The target was a DUF3127 domain-containing protein from the Chryseobacterium group, possibly a single domain of a larger protein, and the binder was a nanobody (VHH).

Target sequence: MKLKAIIREDVKPSDKKIIVEFYGDDKNQHFEVKCLFSPFYLEMKKWESWILNIKMESEIFTEPKTGAKSYFTHLLCKKAELVDSPYIKDKDSQPLGENDK

Starting nanobody: QVQLQESGGGLVQAGGSLRLSCAASGRTSGILMIGWYRQAPGKEREFVATIGRRGSTGYADSVKGRFTISRDNAKNTVYLQMNSLKPEDTAVYYCAALVVVRNVLNPRNPSFFNYWGQGTQVTVSS

This is the structural model for those sequences.
Amino acid sequence: MKLKAIIREDVKPSDKKIIVEFYGDDKNQHFEVKCLFSPFYLEMKKWESWILNIKMESEIFTEPKTGAKSYFTHLLCKKAELVDSPYIKDKDSQPLGENDK
Amino acid sequence: QVQLQESGGGLVQAGGSLRLSCAASGRTSGILMIGWYRQAPGKEREFVATIGRRGSTGYADSVKGRFTISRDNAKNTVYLQMNSLKPEDTAVYYCAALVVVRNVLNPRNPSFFNYWGQGTQVTVSS
Repeated sequence: MKLKAIIREDVKPSDKKIIVEFYGDDKNQHFEVKCLFSPFYLEMKKWESWILNIKMESEIFTEPKTGAKSYFTHLLCKKAELVDSPYIKDKDSQPLGENDK
Repeated sequence: QVQLQESGGGLVQAGGSLRLSCAASGRTSGILMIGWYRQAPGKEREFVATIGRRGSTGYADSVKGRFTISRDNAKNTVYLQMNSLKPEDTAVYYCAALVVVRNVLNPRNPSFFNYWGQGTQVTVSS
């Protein structure tokens, strides 16, 4: 399932997850998405728009004593593509490794 | 959606320098990373260097200190400055672009990249 999303939180070096808001969400919800890649290595930044290829994964925990079940739904991203970034500038630029704005 | 064209290859004597260029066209705003690879006759394609869209760089150990990757965003061009060239640097040099991230985790695997240039020959004579 391909969804357009906005990165809503900065990514730490060891993170395998991102926090996103999906386009078309009237409630401004933030979702955790697990990545099969390093978001930090790809330089994913807050406020960037990405197309994410997302699968839903179910986790079921059964209490050993009672048999009671808890259901957890996870969003997993296998593929990603940058759509737009407010940090990409058109410059003749030297070494600006780029100042974030 | 992305096309890559290498240039700047040629014949050079050992100890000399060359600067390779990789000009990108098409949907260049979606490029996440550019890399350089090389392939000598009878050998596998070998990682050389990478540069991220925000300027982070990586190098193969065999070229550290001699090669420098850099980027000119205004020209959509990535450069590989090759100094102190040795006969063992003789190869076809390819640039490659990452646009769509897949389940391959590092650029040492050529499947990490989505688009490839046609290559430019570098020949280092003694």

The site centred on the target's helical Tyr41 and Leu42, the nearby loop residues Phe37, Glu43 and Lys45, and strands carrying Glu48, Trp50 and Lys78 through Leu82. It mixed hydrophobic side chains, charges and exposed backbone, and all three CDR loops of the nanobody reached it. Residues are numbered sequentially along each chain, not by an antibody scheme. All structures and outcomes described here are predictions from a structural model, plausible but not verified by experiment. Each step made an edit to the template, meaning the best design up to that point.

## Step 1: R27E

The CDR1 charge reversal R27E was predicted to be neutral, and the template stayed as it was. Arg27 had formed a salt bridge with the target's Glu81 and a hydrogen bond to the backbone of Leu82. Glutamate would not be expected to replace these, but the variant could not be placed with confidence, so the contacts did not explain the tie.

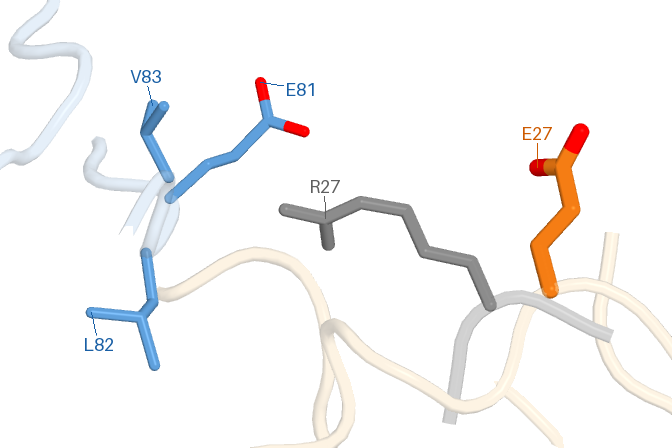
R27E near the target's Glu81, Leu82 and Val83, with the old side chain in gray, the new one in orange and target residues in blue. Here and below, any dashes link polar atoms that lie close in one sampled model; the text goes by what most predictions agree on, which may be fewer bonds.

## Step 2: V101Y

V101Y, in CDR3, came out behind in the prediction. Val101 had rested against the target's Phe37 and Leu42 while its backbone hydrogen-bonded to that of Ala80. No reliable binding geometry emerged with tyrosine. The ring may have been too large for a spot where the main chains ran so close, and valine was kept.

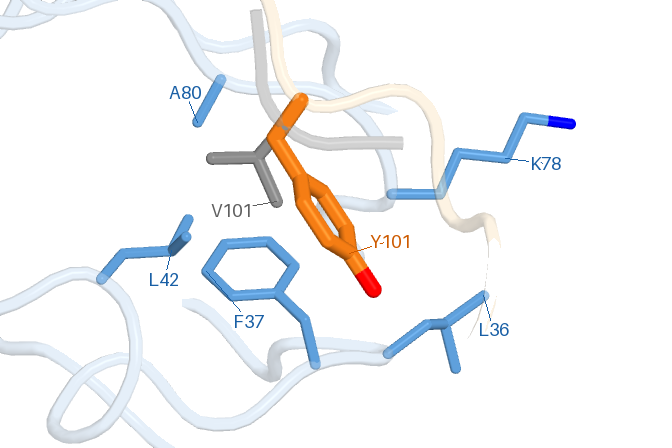
V101Y with the target's Phe37, Leu42, Lys78 and Ala80.

## Step 3: L105I

The CDR3 edit L105I came out level in the prediction and was not adopted. Leu105 had only grazed the target's Leu36 and Phe37, whereas isoleucine settled against Phe37. Moving the branch point of an aliphatic side chain apparently changed too little to matter.

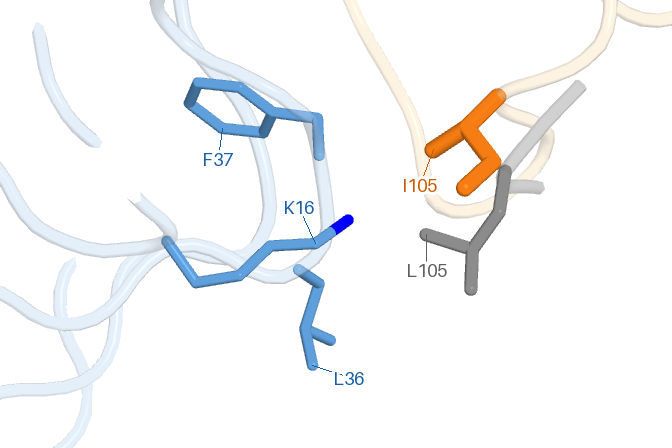
L105I with the target's Lys16, Leu36 and Phe37.

## Step 4: R53W

In CDR2, R53W was predicted to be deleterious and was dropped. The Arg53 side chain had hydrogen-bonded to the target's backbone at Leu42 and Glu43, formed a salt bridge with Glu48, and lain against Glu43 and Leu82. The tryptophan variant had no dependable pose. A rigid, uncharged indole probably could not stand in for a flexible, positively charged hydrogen-bond donor.

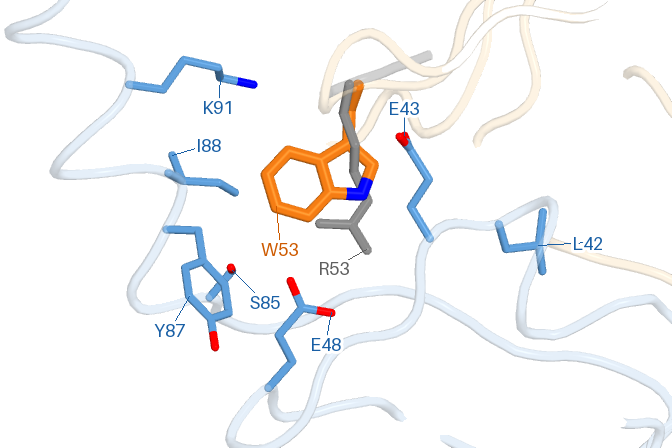
R53W among the target's Leu42, Glu43, Glu48, Tyr87 and Ile88.

## Step 5: M33P

The prediction put M33P, in CDR1, behind the template, so methionine stayed. Met33 had leaned on the target's Tyr41, and with proline the placement of the nanobody became uncertain. Proline has less reach, restricts the backbone and removes an amide hydrogen, so either lost packing or a distorted loop could have been responsible.

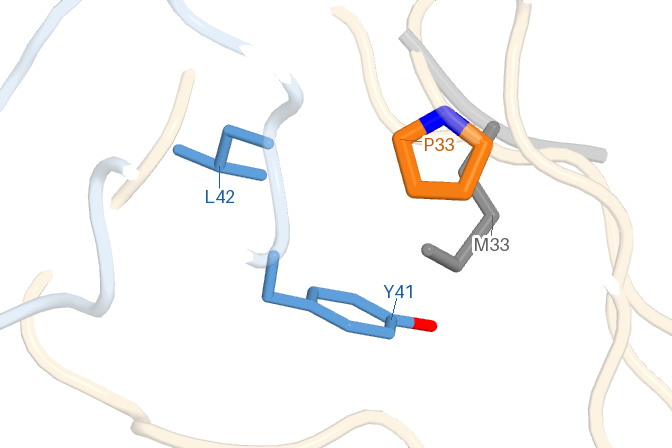
M33P beside the target's Tyr41 and Leu42.

## Step 6: G55A

G55A, in CDR2, was predicted to be neutral, leaving the template unchanged. Gly55 had made only glancing contact with the target's Glu43. Alanine found no consistent partner, and the nanobody shifted on the target. The added methyl group seemed to be tolerated without contributing anything.

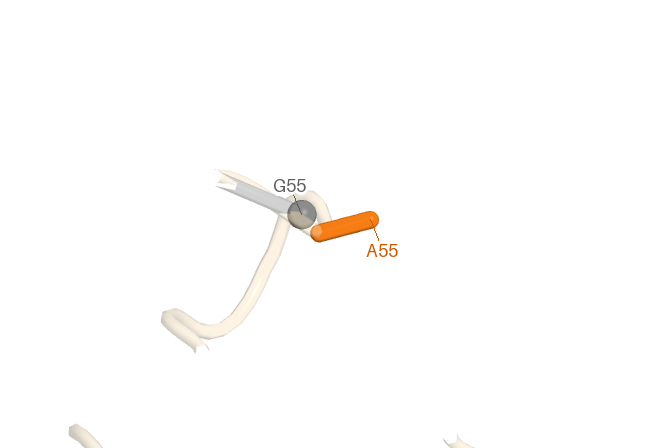
G55A, with no target residue near enough to be drawn.

## Step 7: L32W

With L32W in CDR1, the design came out behind in the prediction, and leucine was retained. Leu32 had fitted against the target's Trp50 and Leu82, a hydrophobic patch on the strands. The tryptophan variant could not be positioned reliably. Since tryptophan is also hydrophobic, its size or shape was the likelier problem.

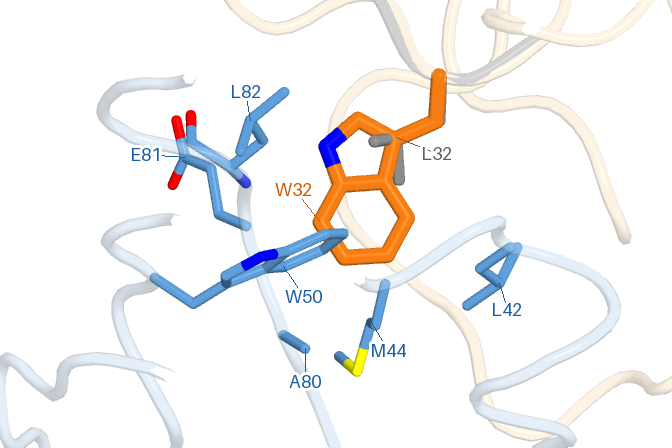
L32W laid onto the template's pose, with the target's Leu42, Met44, Trp50 and Leu82.

## Step 8: R54Y

R54Y, in CDR2, was predicted to be strongly beneficial and became the template. Arg54 had lain against the target's Glu43 and Lys45, which put its positive charge close to that of the lysine. Tyrosine kept this packing and the hydrogen bond from its own backbone to Glu43. It also contacted the target's Glu48, Tyr87 and Ile88, and hydrogen-bonded to Glu48 and Ser85.

The gain plausibly came from relieving charge repulsion while supplying a ring for packing and a hydroxyl for polar partners. Elsewhere, the binder's Arg53 picked up contacts with the target's Trp50 and Ile88, and its Arg27 lost the bond to the target's Leu82 backbone.

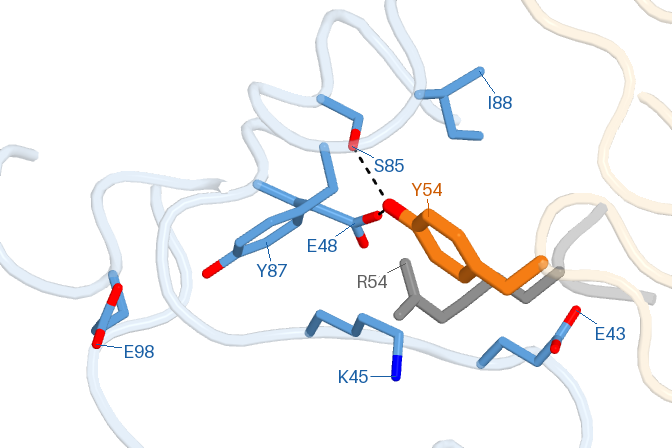
R54Y with the target's Glu43, Lys45, Glu48, Ser85, Tyr87 and Ile88.

## Step 9: L105F

The CDR3 edit L105F came out far ahead in the prediction and was carried forward alongside R54Y. In the preceding template, Leu105 had rested on the target's Phe37. Phenylalanine lay against Tyr41 instead, pairing one aromatic ring with another.

The binder's Asn103 now made main-chain hydrogen bonds with the backbone of the target's Phe37 and Lys78, and its Leu32 reached the target's Leu42, although its Arg53 lost contact with Ile88. The ring may therefore have helped both through its own packing and by seating CDR3 more closely against the target.

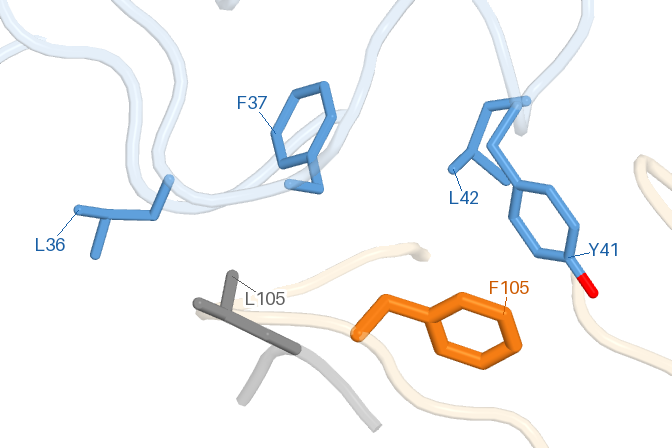
L105F with the target's Leu36, Phe37, Tyr41 and Leu42.

## Step 10: N103A

N103A, in CDR3, was predicted to be deleterious and was not kept. Alanine preserved the main-chain hydrogen bond with the target's Lys78 but lost that with Phe37, and the binder's Leu32 came away from the target's Leu42. Because Asn103 had bonded through its backbone, the effect of the side chain was probably indirect, perhaps on the shape of the loop.

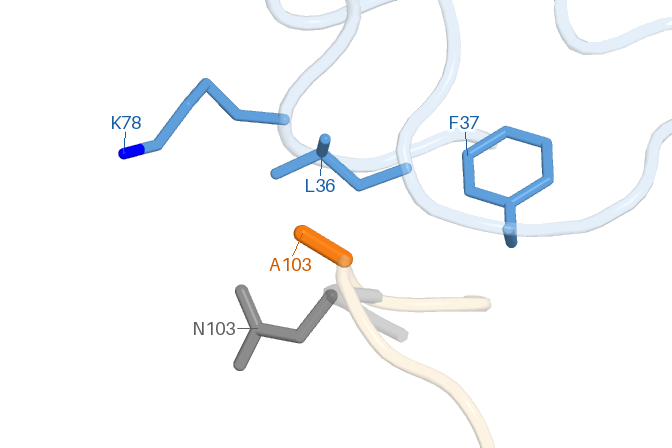
N103A near the target's Leu36, Phe37 and Lys78.

## Step 11: R53T

R53T fell far behind in the prediction, so arginine remained in CDR2. Threonine held only the bond from its own backbone to the target's Glu43. Gone were the salt bridge with Glu48, the bonds to the backbone of Leu42 and Glu43, and the packing against Glu43, Trp50 and Leu82. The binder's Ser56 also lost its side-chain bond to Glu43. Threonine appeared to lack both the reach and the charge for this position.

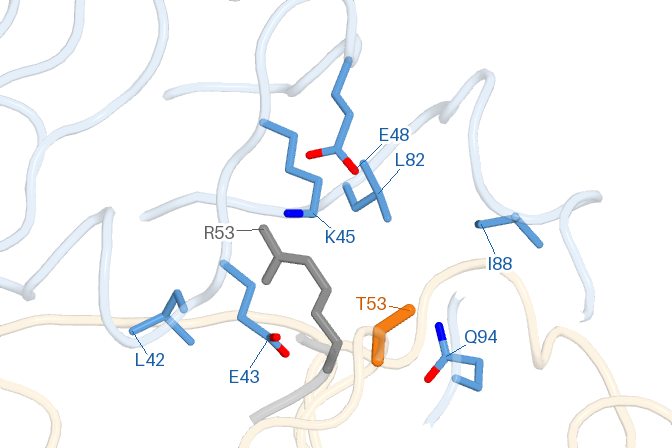
R53T with the target's Leu42, Glu43, Glu48 and Leu82.

## Step 12: R102Q

The prediction was neutral for R102Q, in CDR3, and the template stood. Arginine and glutamine both lay against the target's Lys79. Removing a positive charge beside a lysine brought no evident gain here, suggesting a contact that depended on packing more than on charge.

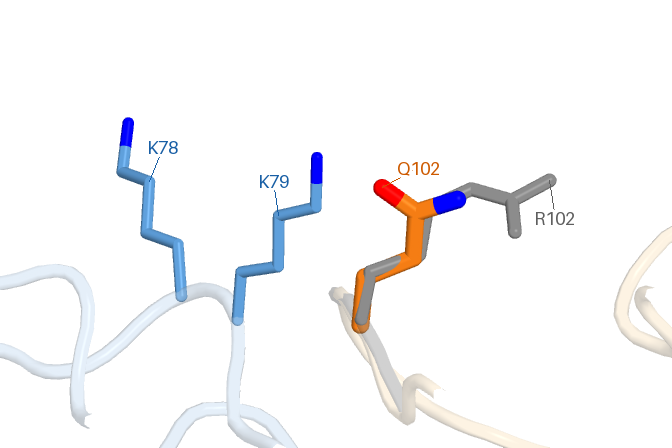
R102Q beside the target's Lys78 and Lys79.

## Step 13: F105I

F105I was predicted to be strongly deleterious, and phenylalanine stayed in CDR3. Isoleucine contacted the target's Phe37 in place of Tyr41. The binder's Asn103 lost its main-chain bonds with the target's Phe37 and Lys78, and its Leu32 lost contact with Leu42. This undid the gains of step 9, supporting the inference that the ring on Tyr41 organized the loop in a way neither leucine nor isoleucine could.

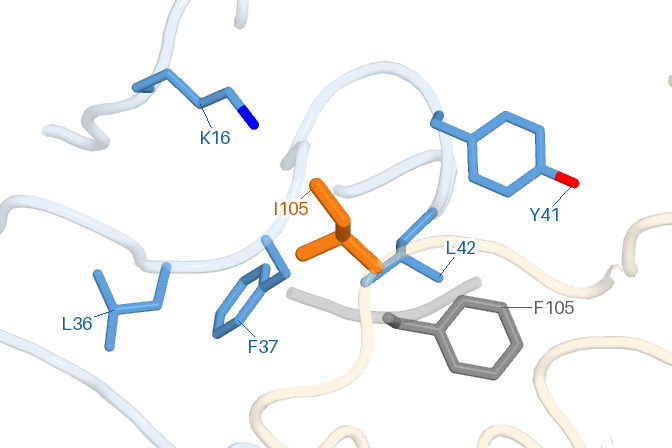
F105I with the target's Leu36, Phe37, Tyr41 and Leu42.

## Step 14: S56Y

The CDR2 edit S56Y came out behind in the prediction and was set aside. Ser56 had hydrogen-bonded to the target's Glu43 through both backbone and hydroxyl. Tyrosine kept the backbone bond but traded the other for packing against the target's Tyr41 and Glu43. The binder's Gly55 gained a backbone bond to Glu43, while its Arg53 lost packing against Glu43 and Trp50. The new contacts apparently did not repay the lost serine bond and the disturbance to Arg53.

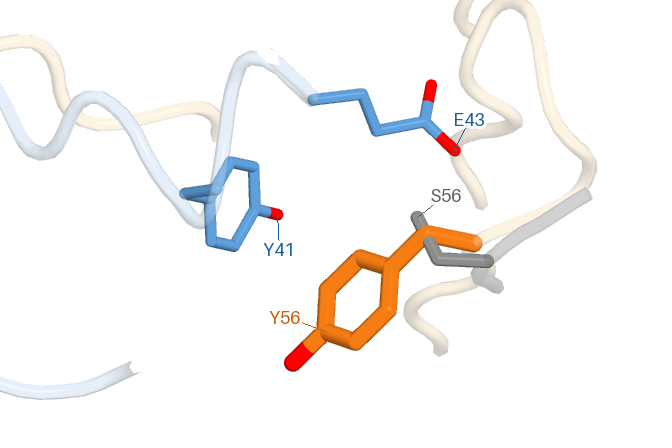
S56Y beside the target's Tyr41 and Glu43.

## Step 15: N103M

N103M, in CDR3, finished level with the template in the prediction and was not adopted. Methionine gave up the main-chain bonds with the target's Phe37 and Lys78 and merely brushed Leu36 and Phe37. The pose shifted: the binder's Val104 moved from Leu36 to Phe37, its Pro107 left Tyr41, and its Arg53 left Leu82. The contacts did not explain why these losses were tolerated when alanine was not, though the altered pose may have compensated.

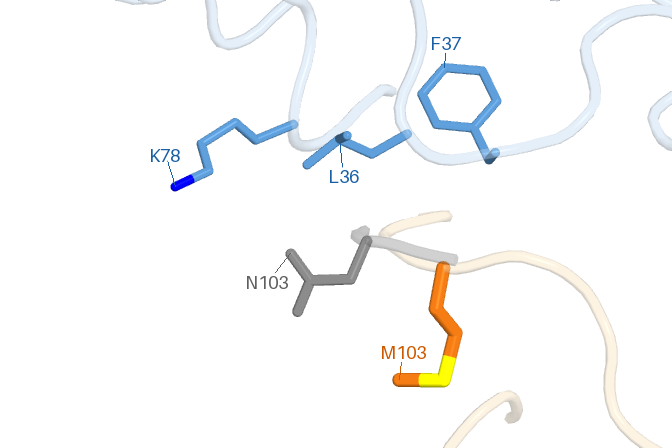
N103M near the target's Leu36, Phe37 and Lys78.

## Step 16: L98F

Near the start of CDR3, L98F was predicted to be strongly deleterious and was discarded. Leu98 had scarcely reached the target's Leu42. Phenylalanine made fuller contact, but the nanobody moved. Its Leu32 and Met33 came off the target's Leu42 and Tyr41, respectively, its Arg53 backbone lost the bond to Glu43, and its Arg102 approached the like charge of Lys79.

New contacts from the binder's Ser29 to the target's Val83 backbone and from Arg53 to Ile88 did not make up for this. The ring seemed to gain its contact at the expense of its neighbours.

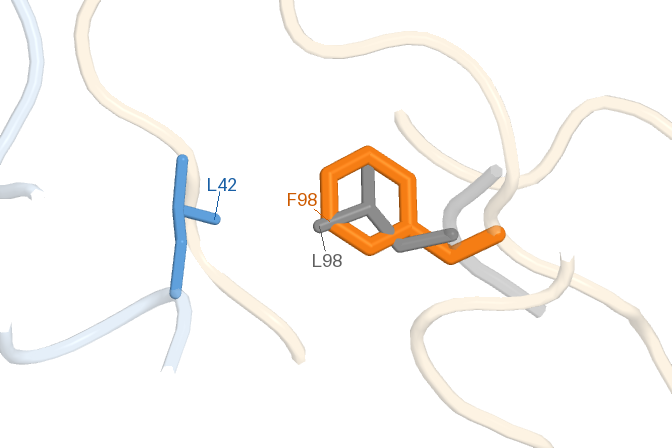
L98F beside the target's Leu42.

## Step 17: L32Y

L32Y left the design far behind in the prediction, and CDR1 kept its leucine. Leu32 had nestled among the target's Leu42, Trp50 and Leu82, whereas the tyrosine variant gave no trustworthy pose. Together with L32W, this suggested that the patch suited a branched aliphatic side chain better than a large ring. Burying a hydroxyl may have added to the cost.

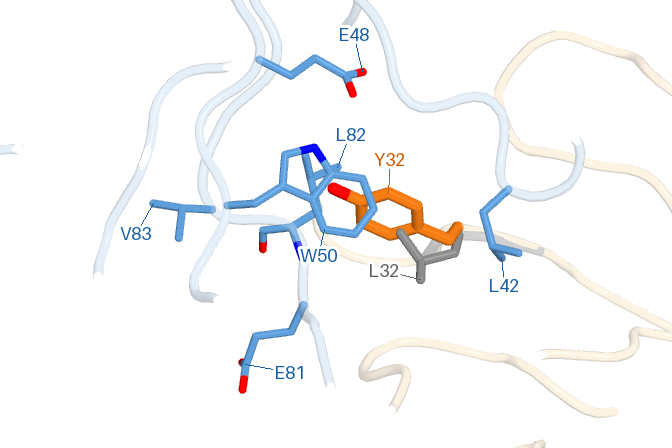
L32Y laid onto the template's pose, with the target's Leu42, Glu48, Trp50 and Leu82.

## Step 18: L98Y

The CDR3 edit L98Y was predicted to be strongly deleterious and was not carried forward. Like leucine, tyrosine only skimmed the target's Leu42. The binder's Leu32 lost contact with Leu42, its Asn103 lost the main-chain bond with Phe37, and its Arg53 exchanged Trp50 for Ile88. Both aromatic replacements at position 98 thus separated Leu32 from Leu42, pointing to limited room for a ring.

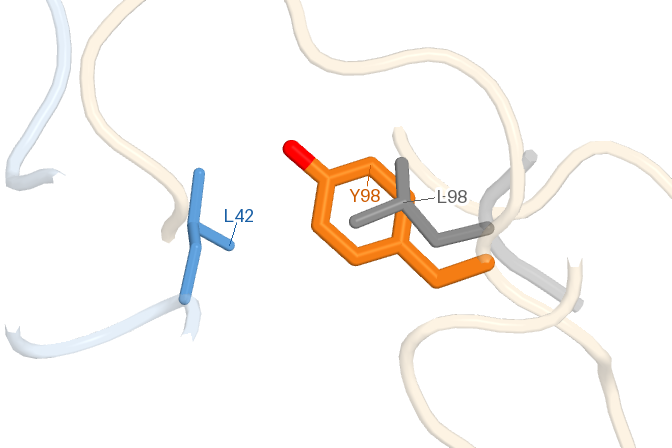
L98Y beside the target's Leu42.

## Step 19: R53N

R53N, in CDR2, came out behind in the prediction, and the template was unchanged. Asparagine kept the bond from its backbone to the target's Glu43 and touched Ile88. It lost the Glu48 salt bridge, the bonds to the target's backbone and arginine's packing. With aromatic, hydroxyl and amide replacements all falling short, the position appeared to need arginine's combination of length, charge and hydrogen-bond donors.

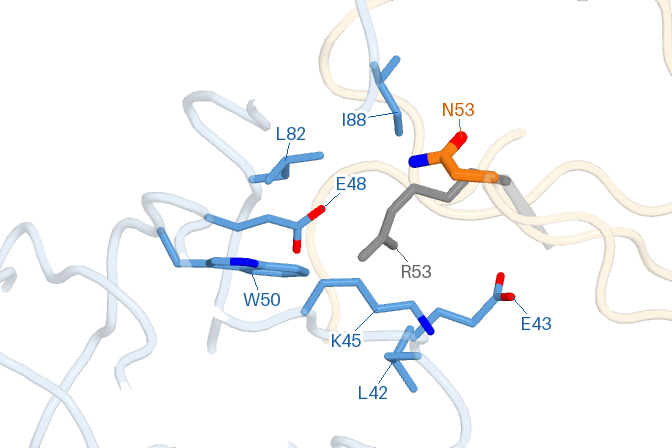
R53N with the target's Leu42, Glu43, Glu48, Trp50, Leu82 and Ile88.

## The final design and what the predictions favor

The best design carried R54Y and L105F. It came out far ahead of the starting nanobody in the prediction, with a confidently modelled interface.

Final nanobody: QVQLQESGGGLVQAGGSLRLSCAASGRTSGILMIGWYRQAPGKEREFVATIGRYGSTGYADSVKGRFTISRDNAKNTVYLQMNSLKPEDTAVYYCAALVVVRNVFNPRNPSFFNYWGQGTQVTVSS

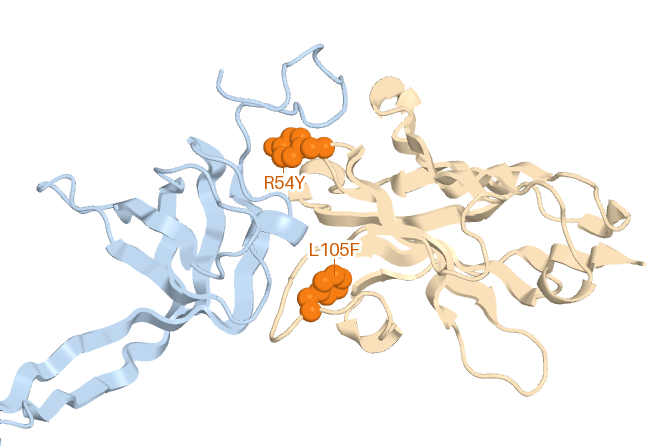
The final complex, with the target in pale blue, the binder in pale orange and the side chains changed by R54Y and L105F as orange spheres.

In CDR2, the predictions favored a polar network around the target's Glu43 and Glu48. Position 53 called for arginine, which reached both Glu48 and the target's backbone. Position 54 did far better with tyrosine, which packed toward the target's Tyr87 and bonded to Glu48 and Ser85 without placing a positive charge beside Lys45. At position 56, a small serine bonded to Glu43 was preferred to tyrosine.

In CDR1 and CDR3, the predictions favored closely fitted hydrophobic side chains. These were phenylalanine at 105 and methionine at 33 against the target's Tyr41, leucine at 32 among Leu42, Trp50 and Leu82, and a compact valine at 101, where the backbone paired with Ala80. The binder's Asn103 added backbone pairing, although methionine was tolerated there in a shifted pose. The edits tried at 27, 55 and 102 made little difference.

The predictions argued against large aromatic rings at binder positions 32, 56, 98 and 101, proline at 33, alanine at 103, leucine or isoleucine at 105, and giving up Arg53. A new ring was favored only where it found a partner on the target while leaving the neighbouring contacts largely intact.